Q: The target is a galectin, with this sequence: MRIRGVVSEKAGRFHVNLLCSEEKDADNALHFNPRLDQSVVVFNTKKGGAWGKEERGRGNPFHHGQPFEVFLIATEKGFKAVIGDAEHHHFLYRIQPEHVRVMEVGGDLQLESVKIF

The starting binder is a nanobody of 118 residues: EVQLVESGGGLVQPGGSLTLSCAASGFTVSKYYMAWYRQAPGKKRELVAAIGIGGFKFYMDSVKGRFTISRDNAKNSVYLQMNSLRAEDTAVYYCARLSLGDPAGNSWGQGTLVTVSS

Backbone model:
Amino acid sequence: MRIRGVVSEKAGRFHVNLLCSEEKDADNALHFNPRLDQSVVVFNTKKGGAWGKEERGRGNPFHHGQPFEVFLIATEKGFKAVIGDAEHHHFLYRIQPEHVRVMEVGGDLQLESVKIF
Amino acid sequence: EVQLVESGGGLVQPGGSLTLSCAASGFTVSKYYMAWYRQAPGKKRELVAAIGIGGFKFYMDSVKGRFTISRDNAKNSVYLQMNSLRAEDTAVYYCARLSLGDPAGNSWGQGTLVTVSS
């Protein structure tokens, strides 16, 4: 899937969640969380209300007020995050991707488009 | 010709509920990504929720848990159930047929006004 948007001028963080249901506290197969306030991109899961072990990509490719393009690709072994034209991180599955039913986007961004293919 | 006709907007108190309907003609809703957008006074039109081929759903964080998008293939219609409405939900709501993620190629309805006020 492709996500295009603009990071807010005063952005702290934004997120993309790949959820297994519409229910409150749904299991989260991927929490993709760029943190401009910490200069890091965090990846995690949430199962049964509990966060797993955080993974962090190398560097922070997101900049305040700048447009971005992110691909979140379900590969054979994990979710691959491609930011701009470069692979940022490969997050091995903890929840199988076929359980994903809902995508949620929020935080300090202006979302322009989402494409699912 | 492709047509999208929204209905169900109106005046509602904070905490109230509304169901928006989008009746489609000229195409089959189940073959396209269908979406609800909204535009508040003085703001840009924003994507609120979408439903894709096979039933995959998208929500903005600010509405998830309160709004539910659904599709009725027999009626060729898309719905937005809006619960726990807040003043910031006040907007004109538009049904759209999405064109491969490019908003310029979308087909749009006329919009239906939702006002959340005491």

Where does it sit?

A: On a mostly β-stranded surface that includes target residues Arg101 to Gly106 and Gln110 to Lys115, with Glu22 and Ile116 in loops. Every structure and outcome here is a computed prediction, not an assay measurement. Numbering is sequential along each chain and follows no antibody scheme.

Q: Binder Phe56, in CDR2, rests against target Arg101, Val102, Met103 and Ile116. Is the F56Y mutant going to bind worse?

A: Yes, it is predicted to bind worse. It has no reliable modelled placement, so contacts cannot explain why. Possibly the added hydroxyl is costly to bury against these residues.

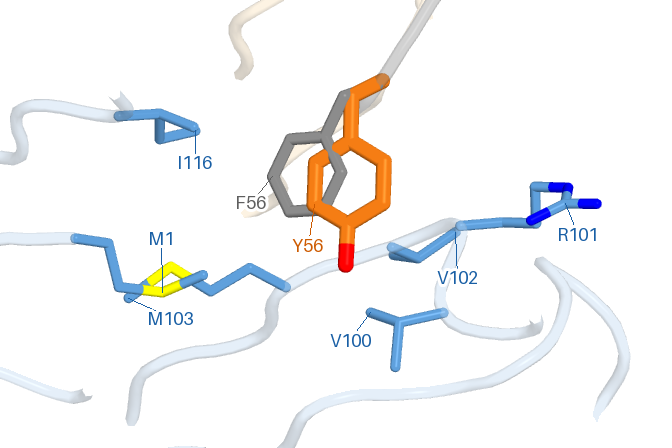
F56Y is overlaid on the parent's pose, with the old side chain gray, the new one orange, and target residues including Arg101, Met103 and Ile116 blue. Throughout, dashed lines are the polar contacts of just the one model drawn; the text goes by what most predictions agree on, which may be fewer bonds.

Q: In CDR1, binder Tyr33 lies against target Ile116 and hydrogen-bonds to its backbone. Is Y33N harmful or helpful?

A: Very helpful, by prediction, and this mutant becomes the parent. Asn33 only grazes Ile116, while binder Met60 gains contact with target Leu111. Removing the bulky ring may let the neighbouring surfaces settle together.

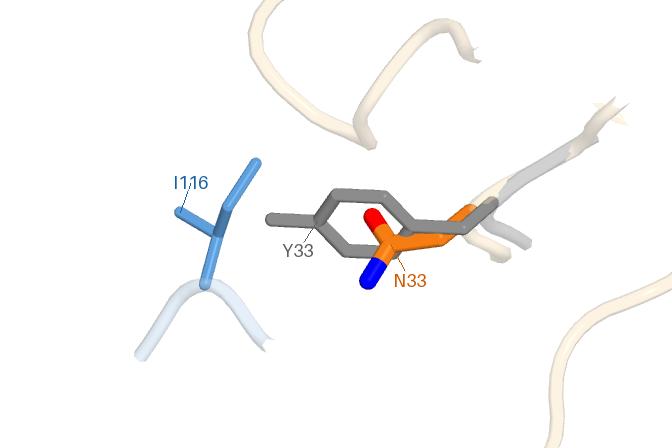
Y33N is shown beside target Ile116.

Q: Binder Lys57, in CDR2, lies against target Glu22 in a salt bridge and pairs its backbone with target Arg101 and Met103. Does K57R bind more tightly or more loosely than the parent?

A: More loosely, in the prediction. Arginine keeps the salt bridge and backbone bonds but loses the packing against Glu22. Its broad, flat tip may fit less well despite the same charge.

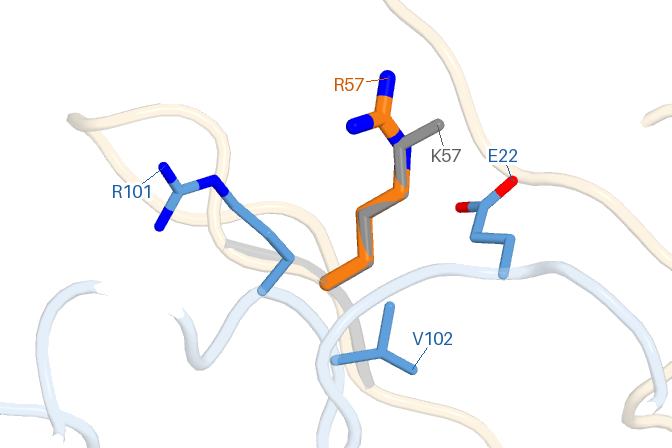
K57R is shown with target Glu22, Arg101 and Val102.

Q: Binder Phe56 now touches target Val100 through Met103 and Ile116, and binder Leu100, in CDR3, makes a backbone hydrogen bond to target Lys115. Will F56L with L100Y bind worse?

A: No, it is expected to bind better, and both mutations are kept. Leu56 retains those contacts except Val102. Tyr100 keeps the hydrogen bond and adds packing against Lys115, and binder Met60 reaches target Val105. An aromatic ring suits lysine's long hydrocarbon stem, but neither mutation can be credited alone.

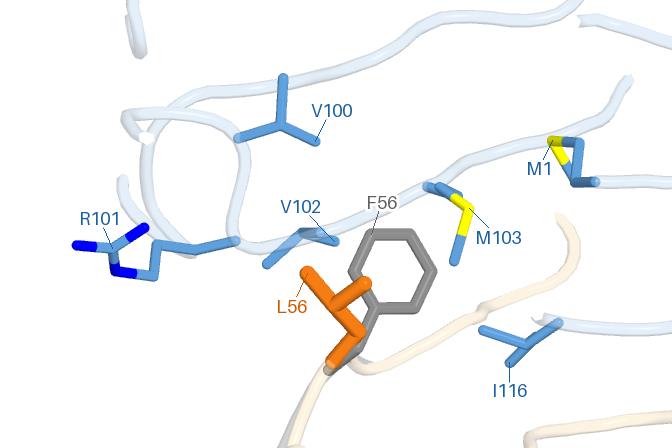
F56L is shown among target residues including Val100, Arg101, Met103 and Ile116.

Q: Binder Tyr59, in CDR2, hydrogen-bonds to target Glu22, touches Glu22 and Val102, and pairs its backbone with Met103 and Val105. Does Y59I harm or help the complex?

A: It is predicted to do great harm. Ile59 keeps the backbone pairing but trades the side-chain contacts for one with target Glu104. Binder Met60 and Asp61 also lose their packing against target Val105. A short, branched side chain probably cannot cover the surface the ring does.

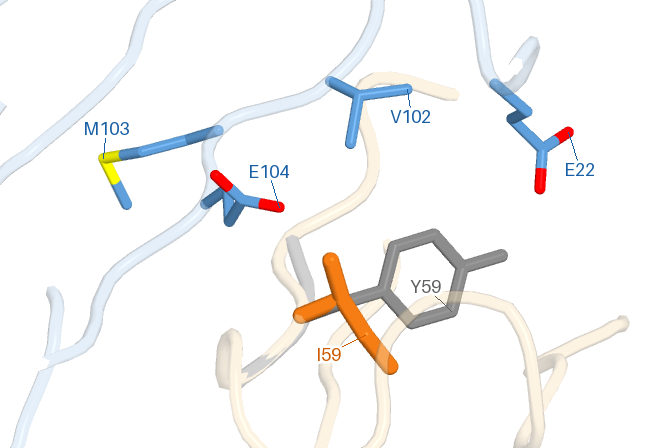
Y59I is shown with target Glu22, Val102, Met103 and Glu104.

Q: Binder Phe58, in CDR2, contacts target Met1, Met103, Val105, Leu111 and Val114, while Ser99 in CDR3 has no lasting contact. Is binding tighter or looser with F58M and S99N?

A: Tighter, as modelled, making this the new parent. Met58 covers Met103, Val105 and Leu111, and Asn99 just brushes target Arg2. Binder Leu47 gains target Ser113, while binder Leu56 leaves Val100, Arg101 and Met103. Flexible methionine may adapt better to this hydrophobic patch, though the mutations' effects are not separated.

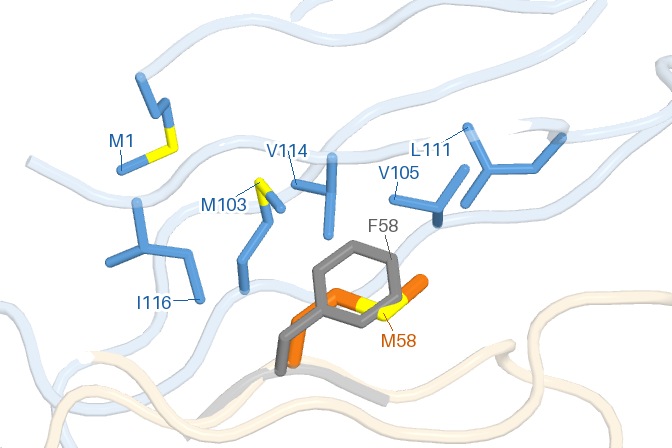
F58M is shown among target residues including Met103, Val105, Leu111 and Val114.

Q: In this parent, binder Asn33 sits against target Ile116 and hydrogen-bonds to its backbone. Gly101, in CDR3, makes a backbone hydrogen bond to target Arg4. Is N33Y with G101E going to bind worse?

A: Yes, far worse by prediction. Tyr33 keeps both Ile116 contacts, but Glu101 loses the Arg4 bond and only skims target Lys115. In the binder's framework, Tyr37 loses its bond to target Glu112's backbone, and Leu47 leaves target Leu111 and Ser113. Binder Leu56 gains target Arg101 and Val102, suggesting a shift that either mutation could cause.

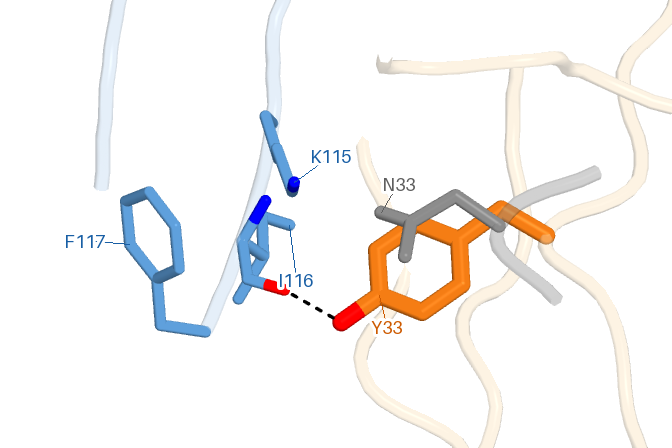
N33Y is shown with target Lys115, Ile116 and Phe117.

Q: Binder Gly52, in CDR2, scarcely reaches target Ile116. Is G52V harmful or helpful?

A: Very harmful, in the model. Val52 presses against Ile116, but binder Asn33 loses both contacts there and binder Tyr37 loses its Glu112 bond. Although binder Leu56 gains target Val100 through Val102, valine seems to act as a wedge where glycine allows a close approach.

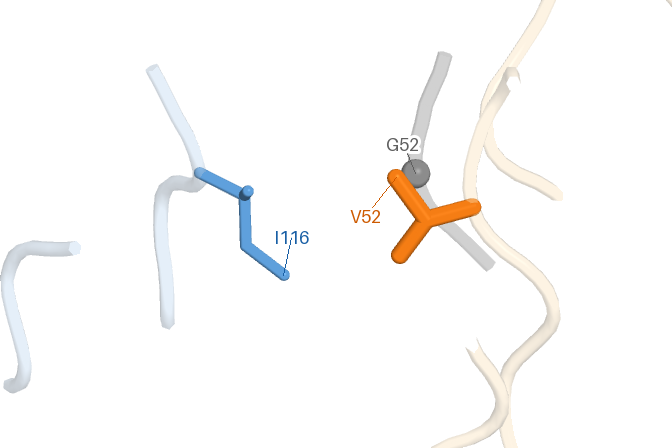
G52V is shown beside target Ile116.

Q: Binder Tyr59 still hydrogen-bonds to target Glu22 and rests on Val102. Does Y59F bind more tightly or more loosely?

A: Neither; predicted binding is about equal, so the parent stays. Phe59 lies against Glu22 and Val102 with its backbone pairing intact. Binder Thr68 gains a hydrogen bond to Glu22, and binder Met58 reaches target Val114. Taken with Y59I, this suggests that the ring matters more than the hydroxyl.

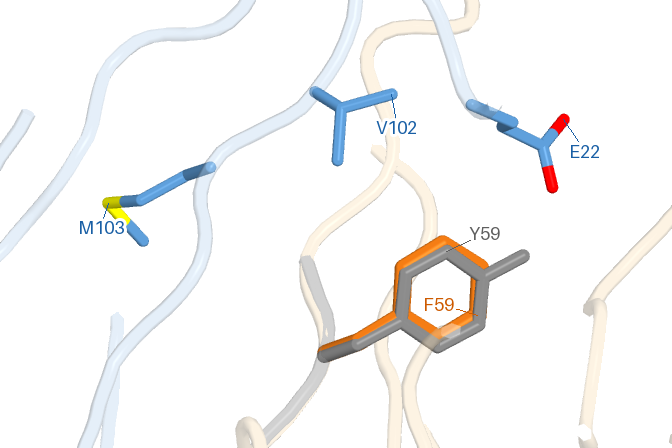
Y59F is shown with target Glu22, Val102 and Met103.

Q: Binder Gly52 grazes target Ile116, and binder Leu56 contacts target Met1 and Ile116. Will G52I with L56I bind worse?

A: Yes, it is computed to bind much worse. Ile52 meets Ile116, while Ile56 only brushes target Val100 and Arg101. Binder Asn33 and Tyr37 lose the same contacts as with G52V, pointing to crowding at position 52, though L56I may contribute.

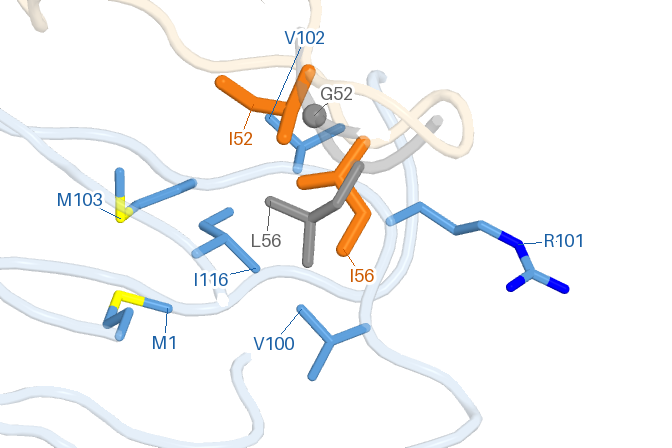
G52I and L56I are shown with target residues including Met1, Val100, Arg101 and Ile116.

Q: N33W replaces the binder asparagine that touches and hydrogen-bonds to target Ile116. Is that harmful or helpful?

A: Strongly harmful, by prediction. Trp33 touches Ile116 without the hydrogen bond. Binder Tyr37, Leu47 and Gly101 lose their links to target Glu112, Ser113 and Arg4, respectively. The large indole probably props this side of the interface open.

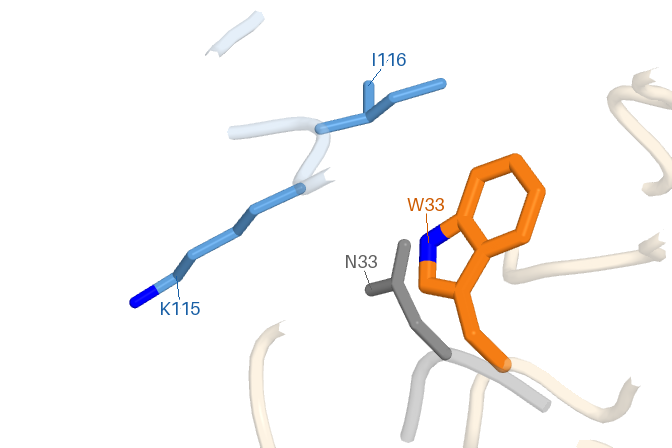
N33W is shown with target Lys115 and Ile116.

Q: Binder Ile51, in CDR2, has marginal contact with target Ile116, and binder Tyr100 lies against target Lys115. Is I51P with Y100R tighter or looser than the parent?

A: Looser, as predicted. Pro51 makes no lasting contact, while Arg100 keeps the Lys115 packing and adds a backbone hydrogen bond to target Arg2. Binder Leu56 gains contacts, but Asn33 loses its packing against Ile116. Proline may distort the binder's strand, or arginine may be unwelcome near two positive target residues.

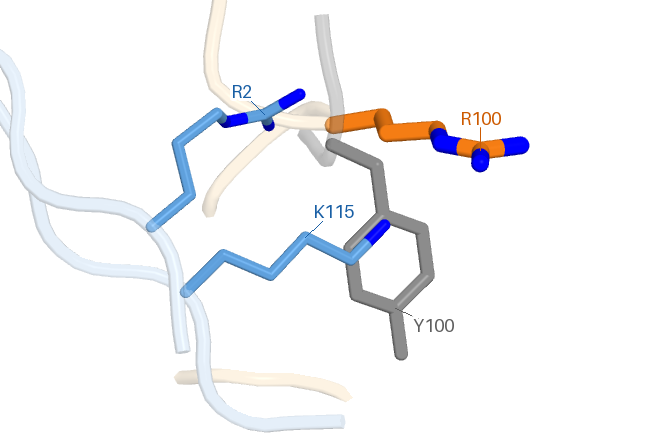
Y100R is shown with target Arg2 and Lys115.

Q: With binder Asn33 on target Ile116 and binder Tyr100 on target Lys115, is N33V plus Y100W going to bind worse?

A: Yes, the expected loss is large. Trp100 touches target Lys115 and Phe117 and makes a backbone bond to Arg2, but Val33 has no stable contact and binder Gly101 loses target Arg4. Valine's side chain cannot hydrogen-bond, and tryptophan may displace CDR3; either could be responsible.

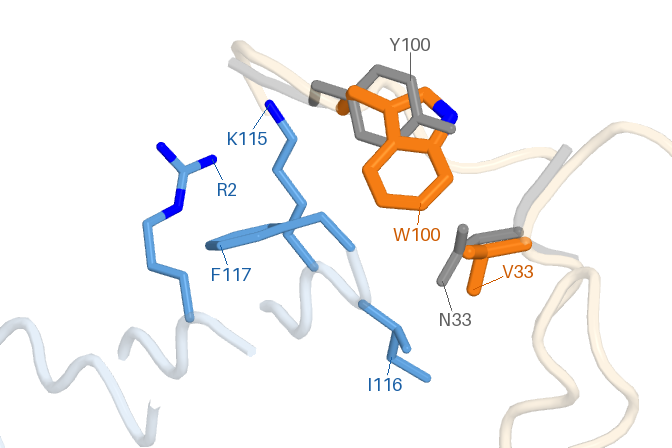
N33V and Y100W are shown with target Arg2, Lys115, Ile116 and Phe117.

Q: Is N33Y alone, at that same contact with target Ile116, harmful or helpful?

A: The predicted harm is large, mirroring the gain from Y33N. Tyr33 makes the same kinds of contact with Ile116, so those do not explain it. Binder Leu47 loses target Ser113 while Leu56 gains target Val100 through Val102, suggesting that the ring tilts the binder. This mutation could suffice to explain the earlier loss alongside G101E.

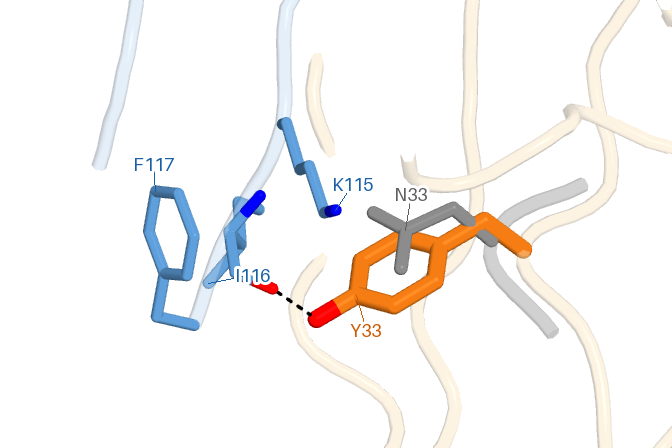
N33Y is shown near target Lys115, Ile116 and Phe117.

Q: N33Y with G101R changes the binder residues bonded to target Ile116 and Arg4. Does that mutant bind more tightly or more loosely?

A: Far more loosely, in the model. Tyr33 keeps the Ile116 contacts, but Arg101 finds no steady partner, and binder Tyr37 and Leu47 lose the same contacts as in the G101E pair. Neither charge at position 101 offsets Tyr33, although their own costs remain unknown.

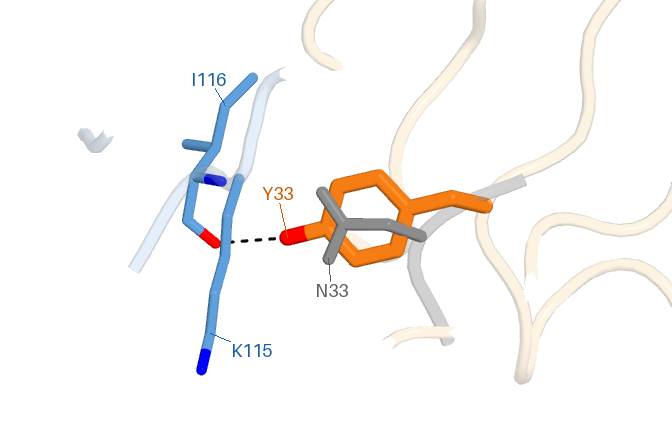
N33Y is shown with target Lys115 and Ile116.

Q: Binder Asn99, in CDR3, only brushes target Arg2. Will N99D bind worse?

A: No, about equally by prediction, and the parent is retained. Asp99 forms no persistent contact, even with positively charged Arg2, so this position probably contributes little directly.

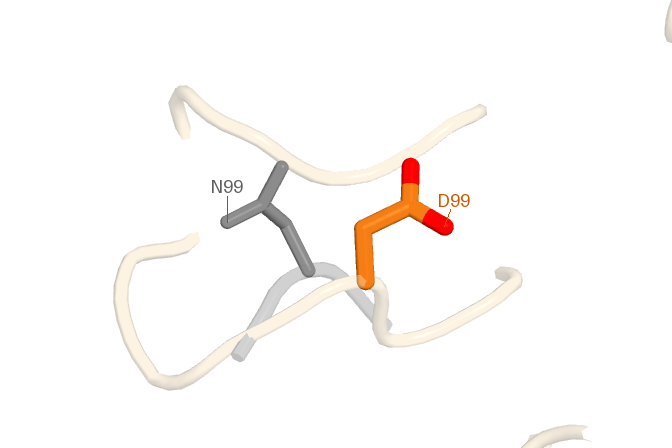
N99D is shown with no target residue close enough to draw.

Q: Which design is best overall?

A: The one carrying Y33N, F56L, F58M, S99N and L100Y, which has a confidently modelled interface and is predicted to bind far better than the start: EVQLVESGGGLVQPGGSLTLSCAASGFTVSKYNMAWYRQAPGKKRELVAAIGIGGLKMYMDSVKGRFTISRDNAKNSVYLQMNSLRAEDTAVYYCARLNYGDPAGNSWGQGTLVTVSS

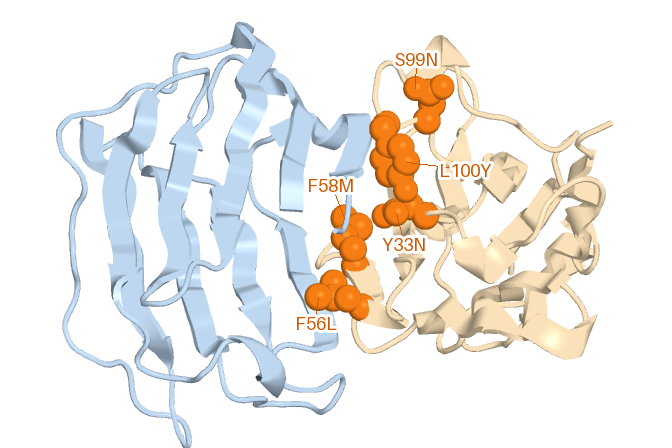
The whole final complex has the target in pale blue, the binder in pale orange, and side chains that differ from the start as orange spheres.

Q: What does this target want from a binder?

A: The predictions favor a strand whose backbone, at binder positions 57, 59 and 61, pairs with target Arg101, Met103 and Val105. Along it, they prefer lysine to arginine at 57, facing target Glu22, and an aromatic ring at 59, with the hydroxyl optional. Binder Leu47, Leu56, Met58 and Met60 supply nonpolar packing, and Tyr100 covers target Lys115, though the gains involving 56, 58 and 100 come only from paired mutations.

Near target Ile116, they favor small residues: polar asparagine at binder position 33 and glycine at 52. The best design also keeps hydrogen bonds from binder Tyr37 and Gly101 to target Glu112 and Arg4. The predictions disfavor large rings at 33, added bulk at 52, tyrosine at 56 and isoleucine at 59. A new local contact appears to be a poor trade when it unseats several others.